Q: The target is an electron transfer flavoprotein alpha/beta-subunit N-terminal domain-containing protein: MELIALLTSNKQTWSQVSGLIKEGEWDNIIVLGTDEAKSFTAEKNFEFIKTDFDQRLVDLKQELQEKLKGKIKGTEVALTIASGNGKEHMALISAILSQPAGIRFTALTKDGIVFL

The starting nanobody, numbered sequentially along its chain, is: EVQLVESGGGLVQPGGSLTLSCAASGSTFSLYGMAWYRQAPGKKRELVAGIARDGDTYYMDSVKGRFTISRDNAKNSVYLQMNSLRAEDTAVYYCAAHKETDDDSYINRFYWGQGTLVTVSS

Modelled complex:
């Protein structure tokens, strides 16, 4: 299962994303982030793609759809909402669902990784 | 890609000193942040010390003042000087590297060495 995560301007949430990357068993990891998120590291390999989150919802969704084109290889992706806001999540979810792919929401809890 | 080879591990008495070395090959070393991790039996691997490509260093609290990380870009090497060693410092120590880049799209690769054992025992 592939993991897709956002790294946006709220750096306080980045540690939850790094924890999810570290603790999970992911076939591939795609991180969509701001220019500042280029400083983000994790103890596993991941693909980083710079994204402009300050766009209108429809334009953001279109950018995400283009940048994710051909990158989802399975039928279902793990998606975390630990980082990002409602607009960013709506745009990302819409972009993923515009492909023949499902979403499995995931989170890192004190008891480990959960799938919802 | 980057290959990392650690050396300098061994058996040392409490209060003793040891220097770990990590030689890097296969890529432009100066573009990489370097770090030392350790894993004690039955514990998670933990970050011990790191050094950015610009030379900035950071340390976990329990080793501050005892351990010093350094790098020599001409020799493609990173070092960990460990002083005042304690039994709790016993672990396999791993060298790690990650590329620091300004690219807008890239594969962030994280490379591990094979590890070198440090045993602190009476």
């Amino acid at each position: 299962m592939e993991l897709i995560a956002l790294l946006t301007s709220n750096k306080q949430t980045w540690s939850q994303v790094s924890g999810l990357i570290k603790e999970g068993e992911w076939d591939n990891i795609i991180v969509l982030g701001t220019d500042e998120a280029k400083s983000f590291t994790a103890e596993k390999n991941f693909e980083f793609i710079k994204t402009d989150f300050d766009q209108r919802l429809v334009d953001l969704k279109q950018e995400l759809q283009e940048k994710l084109k051909g990158k989802i290889k399975g039928t279902e992706v793990a998606l975390t909402i630990a980082s990002g806001n409602g607009k960013e999540h709506m745009a990302l979810i819409s972009a993923i669902l515009s492909q023949p792919a499902g979403i499995r929401f995931t989170a890192l809890t004190k008891d480990g990784i959960v799938f919802l | 890609e980057v290959q990392l080879v650690e050396s300098g591990g061994g058996l040392v008495q409490p209060g003793g000193s040891l220097t770990l070395s990590c030689a890097a090959s296969g890529s432009t070393f100066s573009l990489y942040g370097m770090a030392w991790y350790r894993q004690a039996p039955g514990k998670k691997r933990e970050l011990v010390a790191g050094i950015a490509r610009d030379g900035d260093t950071y340390y976990m609290d329990s080793v501050k003042g005892r351990f010093t990380i350094s790098r020599d870009n001409a020799k493609n090497s990173v070092y960990l000087q460990m002083n005042s060693l304690r039994a709790e410092d016993t672990a396999v120590y791993y060298c790690a590297a990650h590329k620091e880049t300004d690219d807008d799209s890239y594969i962030n690769r994280f490379y591990w060495g094979q590890g070198t054992l440090v045993t602190v025992s009476s």

A: All binding outcomes here are predicted from computed structures of the complex, and neither is measured.

Q: What happens with D to T at position 104, I to V at 107 and F to V at 110, in the binder's CDR3 loop?

A: D104 contacts target K38 and K50, I107 rests on target E47, and F110 meets target E43 and N45. Predicted affinity falls, and no reliable pose emerges to show which substitution matters. The starting design remains the template.

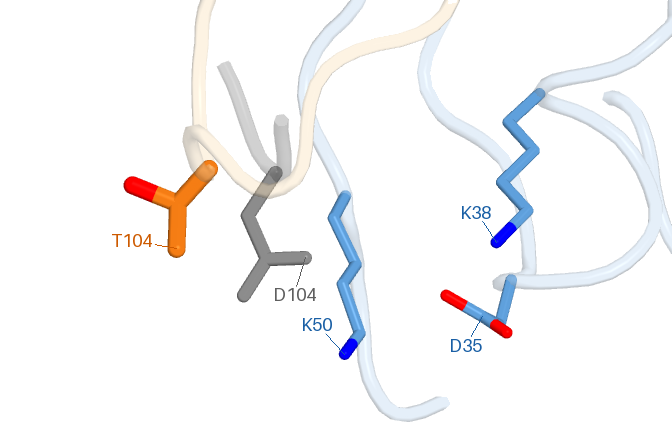
D to T at position 104, with the old side chain gray, the new one orange and target D35, K38 and K50 blue. These views use one predicted model apiece and draw its polar contacts as dashes; a bond that most other predictions lack is treated as absent in the text.

Q: And D to Y at position 103, Y to N at 106 and I to T at 107?

A: D103 and Y106 hydrogen-bond to target K38, while Y106 and I107 lie against target F48 and E47. The calculation disfavors this variant and cannot place it with confidence. Smaller side chains at 106 and 107 may cover the target strand poorly.

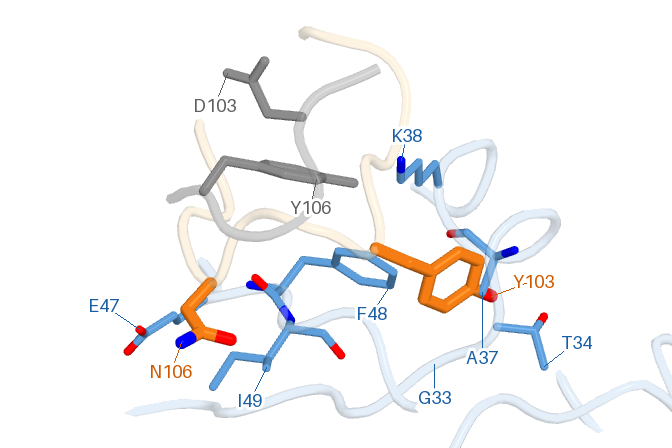
D to Y at 103 and Y to N at 106, overlaid on the template's pose near target K38 and F48.

Q: What about D to Y at position 104 alone?

A: D104 forms a salt bridge with target K38 and pairs backbones with target K50, though it sits near the like-charged target D35. The substitution is predicted to be harmful. Its docking is uncertain, but tyrosine lacks the charge for that bridge.

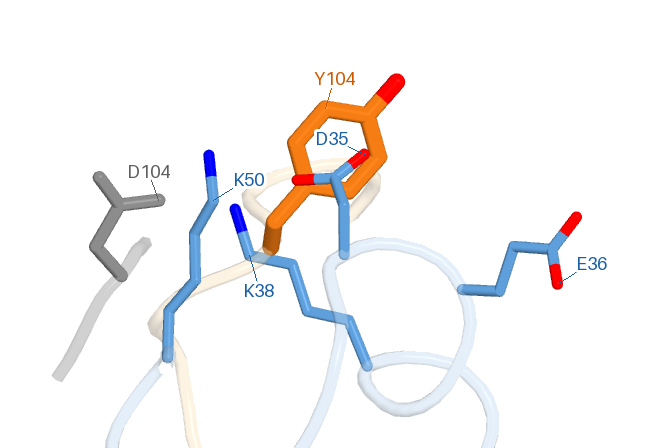
D to Y at 104, overlaid on the template's pose near target D35, K38 and K50.

Q: R to P at position 109?

A: R109, in CDR3, leans on target N45. The modelled interface deteriorates, leaving no dependable pose. Proline may distort the backbone beside binder N108, which pairs with target F46.

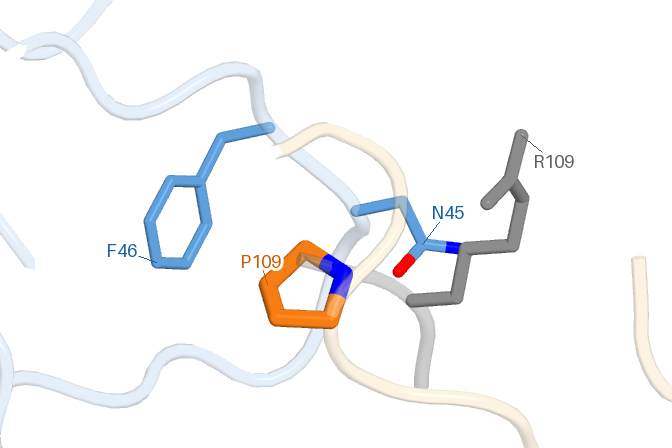
R to P at 109, beside target N45 and F46.

Q: How about D to I at position 103, D to A at 104 and Y to I at 106?

A: These residues hold target K38, K50 and F48. The combination is predicted to weaken binding. Its contacts are unresolved, though removing two charges and a ring plausibly costs both attraction and packing.

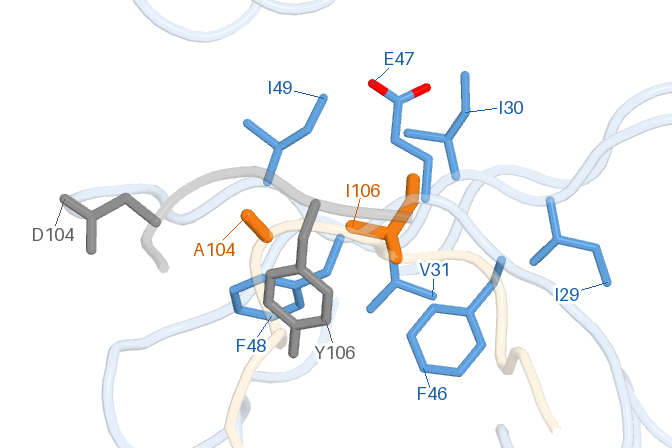
Y to I at 106 and D to A at 104, overlaid on the template's pose near target F46 through I49.

Q: And D to Q at position 104?

A: This replaces the aspartate that bridges to target K38. Predicted affinity drops, with no trustworthy placement. Glutamine is polar but neutral, which suggests that polarity alone is insufficient here.

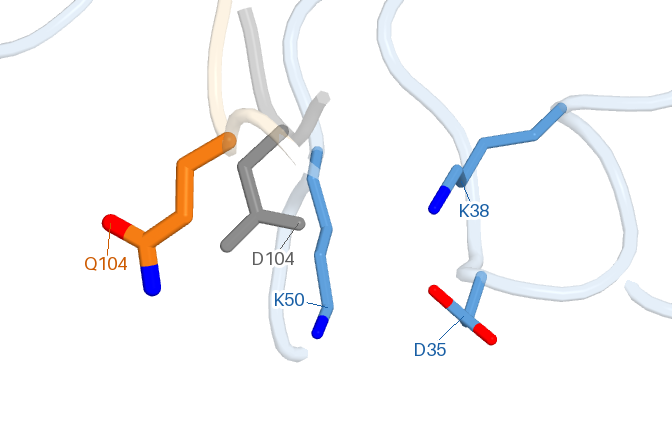
D to Q at 104, near target D35, K38 and K50.

Q: What of D to E at positions 102 and 104, with F to Y at 110?

A: Both aspartates contact target K38, and F110 lies against target E43. This variant is disfavored, and its pose is unsettled. Charge is preserved, so longer acids or the added hydroxyl may fit poorly.

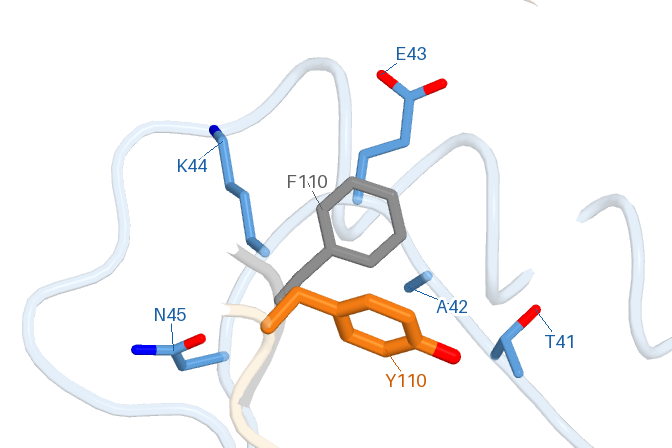
F to Y at 110, beside target T41 through N45.

Q: D to S at position 104, Y to W at 106 and N to Q at 108?

A: The originals make backbone hydrogen bonds with target K50, F48 and F46 respectively, like a strand joining a sheet. The set is predicted to be harmful. Without a credible pose, no single substitution can be blamed.

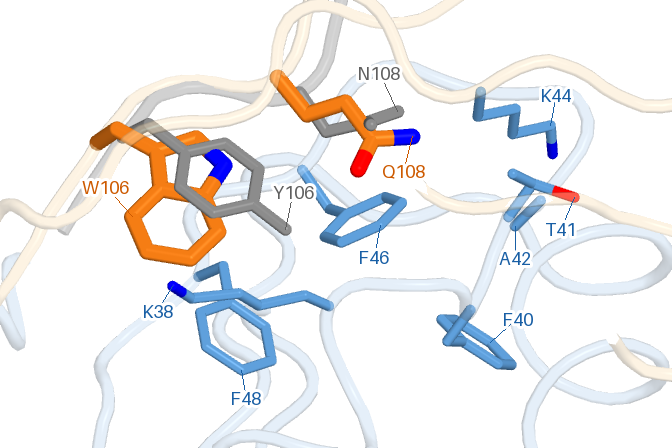
N to Q at 108 and Y to W at 106, near target K38, F46 and F48.

Q: What does D to Y at position 103 do alone?

A: D103 hydrogen-bonds through its backbone to target K38. Predicted affinity falls, and the binder's placement becomes uncertain. Tyrosine has the same backbone, so that contact does not explain the result.

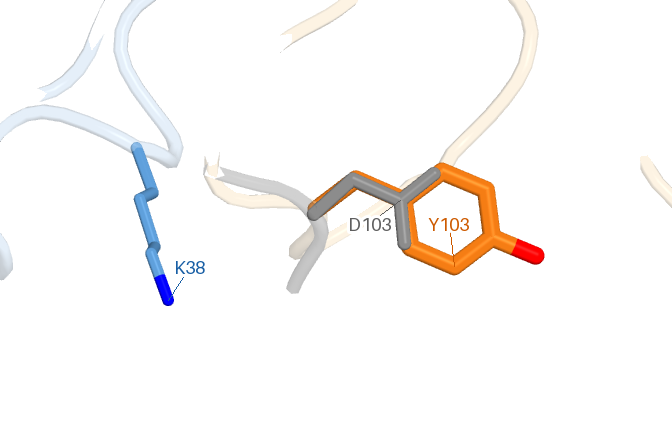
D to Y at 103, beside target K38.

Q: And T to S at position 101?

A: T101, in CDR3, only grazes target K38. The substitution is predicted to be helpful and enters the template. Serine makes equally little contact, so the interface offers no clear reason.

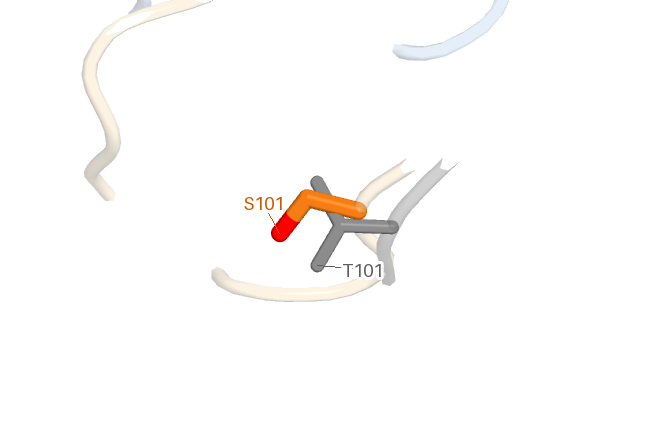
T to S at binder position 101.

Q: H to A at position 98?

A: In this template, H98 of CDR3 just brushes target T41. The calculation disfavors alanine, although that faint contact persists. The ring might instead support the loop's shape.

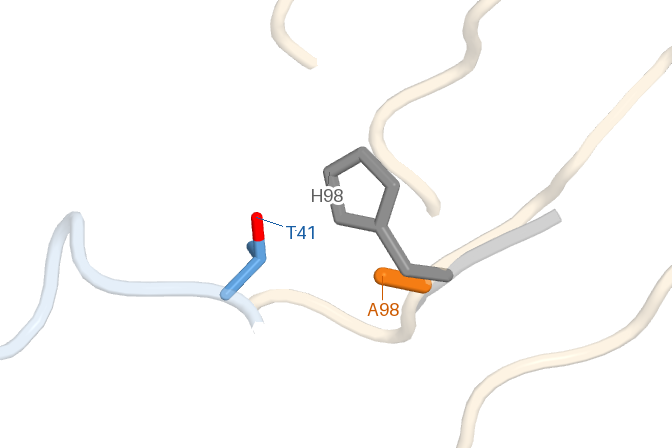
H to A at 98, beside target T41.

Q: What about H to S at position 98 with I to R at 107?

A: H98 skims target T41, and I107 rests on target E47. Predicted affinity falls sharply, and no reliable pose remains. Arginine might seem suited to a neighboring glutamate, but this pair gives no support for that idea.

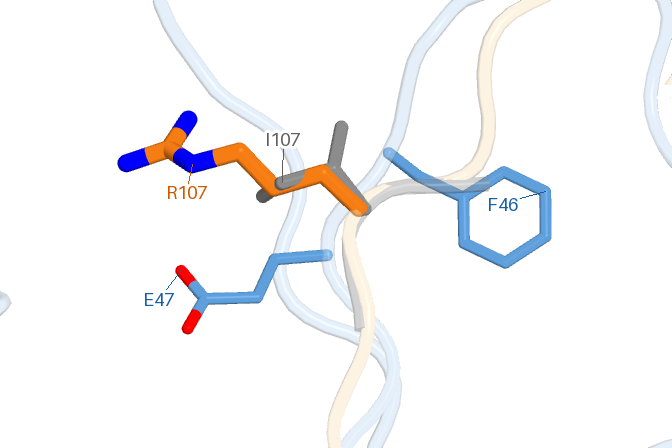
I to R at 107, near target F46 and E47.

Q: D to W at position 104 and F to H at 110?

A: D104 engages target K38 and K50, while F110 contacts target E43, K44 and N45. The modelled interface deteriorates greatly. The new contacts are unclear, but added bulk and lost charge at 104 could contribute.

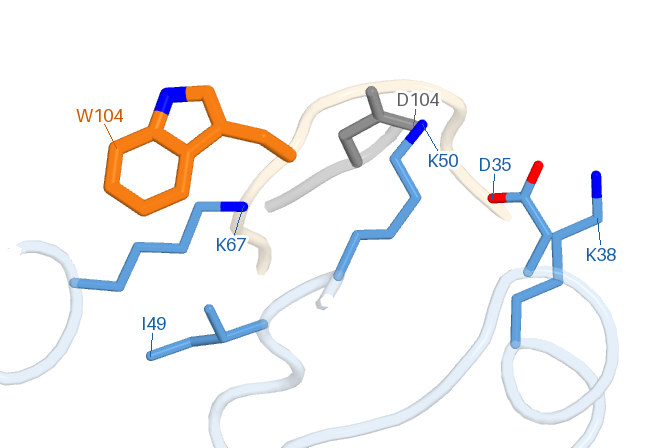
D to W at 104, near target D35, K38 and K50.

Q: How about T to P at position 57, S to T at 105 and F to L at 110?

A: T57, in CDR2, has no consistent contact. S105 lightly touches target E47 through I49, and F110 sits on target E43 through N45. Predicted affinity rises greatly, and all three substitutions join the template.

The binder shifts: the P57 backbone hydrogen-bonds to target K11, T105 presses on target E47, and L110 moves onto target T41. Framework Y37 gains hydrogen bonds to target T41 and A42. Binder D102 and D104 lose their bonds to target K38, but D104 also escapes target D35. The new seating probably explains the gain, though no substitution is isolated.

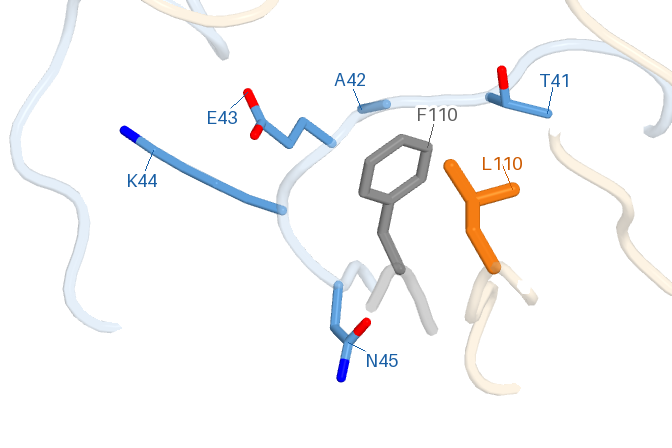
F to L at 110, beside target T41 through N45.

Q: And N to Q at position 108 with R to K at 109?

A: N108 pairs with target F46 and hydrogen-bonds to the target F40 backbone, while R109 leans on target N45. The pair is predicted to strengthen binding and is carried forward. Q108 keeps its hold on target F46, packs against T41 and bonds to the target backbone at A42 and K44, whereas K109 hardly reaches target N45. Glutamine's extra reach is a plausible cause, although its earlier appearance in a disfavored variant suggests that context matters.

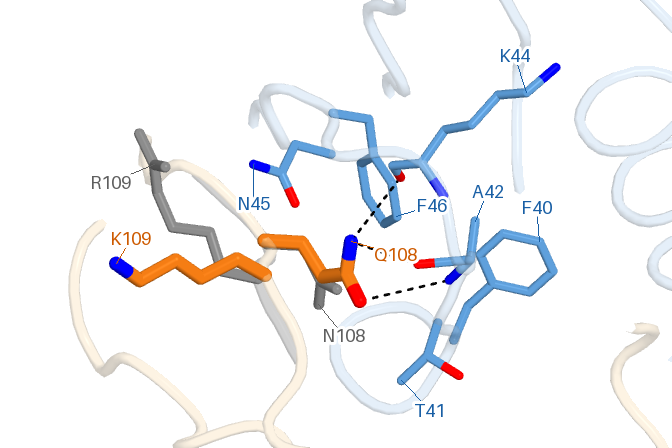
N to Q at 108 and R to K at 109, near target T41, A42, K44, N45 and F46.

Q: P to G at position 57 and E to M at 100?

A: The P57 backbone bonds to target K11, and E100 in CDR3 grazes target K38 and S39. This variant is predicted to be harmful. M100 packs against both residues and binder Y37 gains contacts with target E43, but G57 loses the hydrogen bond. A looser CDR2, or the lost negative charge, may outweigh the added packing.

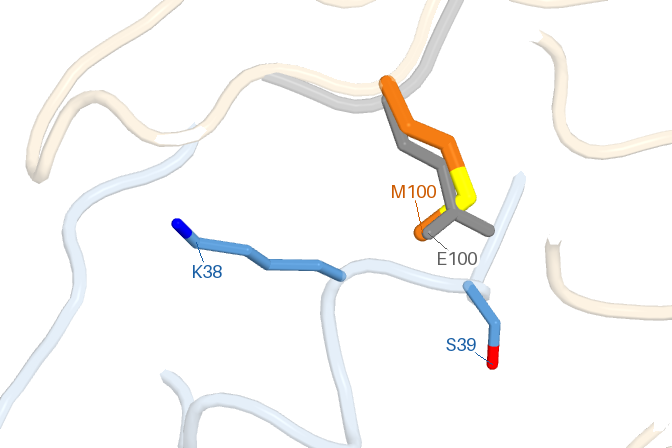
E to M at 100, beside target K38 and S39.

Q: What about Y to F at position 106 and I to F at 107?

A: Y106 lies against target K38 and F48, and I107 against target E47. The calculation strongly disfavors the pair. Yet F106 keeps those contacts, and F107 spreads over target N45 through E47. Binder Y37 trades a bond to the target backbone at T41 for one at E43. These changes do not readily explain so large a loss.

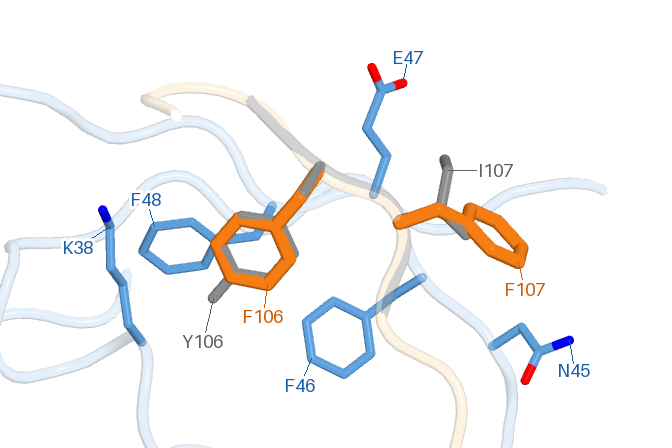
Y to F at 106 and I to F at 107, near target K38 and N45 through F48.

Q: And T to G at position 105?

A: T105 presses on target E47. Predicted affinity declines. G105 only brushes target F48 and I49, binder D103 and Y106 lose contacts with target K38, and D104 stops packing against target K50. Binder D102 gains a salt bridge to target K38 and Y37 touches target E43, but glycine's flexibility probably loosens the whole segment.

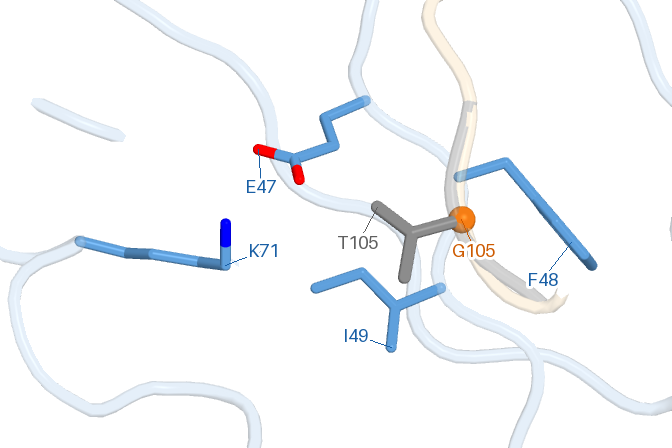
T to G at 105, near target E47, F48 and I49.

Q: Which design comes out best overall?

A: It carries S101, P57, T105, L110, Q108 and K109, with a confidently modelled interface and predicted binding far stronger than at the start: EVQLVESGGGLVQPGGSLTLSCAASGSTFSLYGMAWYRQAPGKKRELVAGIARDGDPYYMDSVKGRFTISRDNAKNSVYLQMNSLRAEDTAVYYCAAHKESDDDTYIQKLYWGQGTLVTVSS

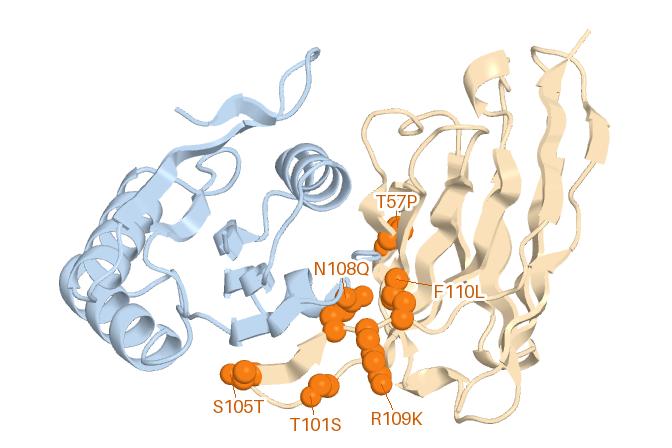
The final complex, with the target pale blue, the binder pale orange and the substituted side chains as orange spheres.

Q: What does this target want from a binder?

A: The predictions favor a CDR3 whose backbone at 104, 106 and 108 pairs with target K50, F48 and F46. Along it, they prefer aspartates at 103 and 104, tyrosine at 106, and the branched T105 and I107 against target E47. The preference for D104 comes from the earlier pose, and its salt bridge is absent from the final one.

Around the target's T41 loop, they favor glutamine at 108 for hydrogen bonds and leucine at 110 for packing, each supported only in combination, alongside binder H98 and Y37. Binder P57, Y58, M60 and D61 meet the target helix bearing K11, W14 and S15. Binder K44, R45, E46 and D56 supply opposite charges to target E23, E43, K22 and K11 respectively.

The calculation disfavors glycine at 105, proline at 109, alanine at 98 and tyrosine at 103, as well as every variant that replaces D104, Y106 or I107. Extra contacts alone do not reliably raise predicted affinity.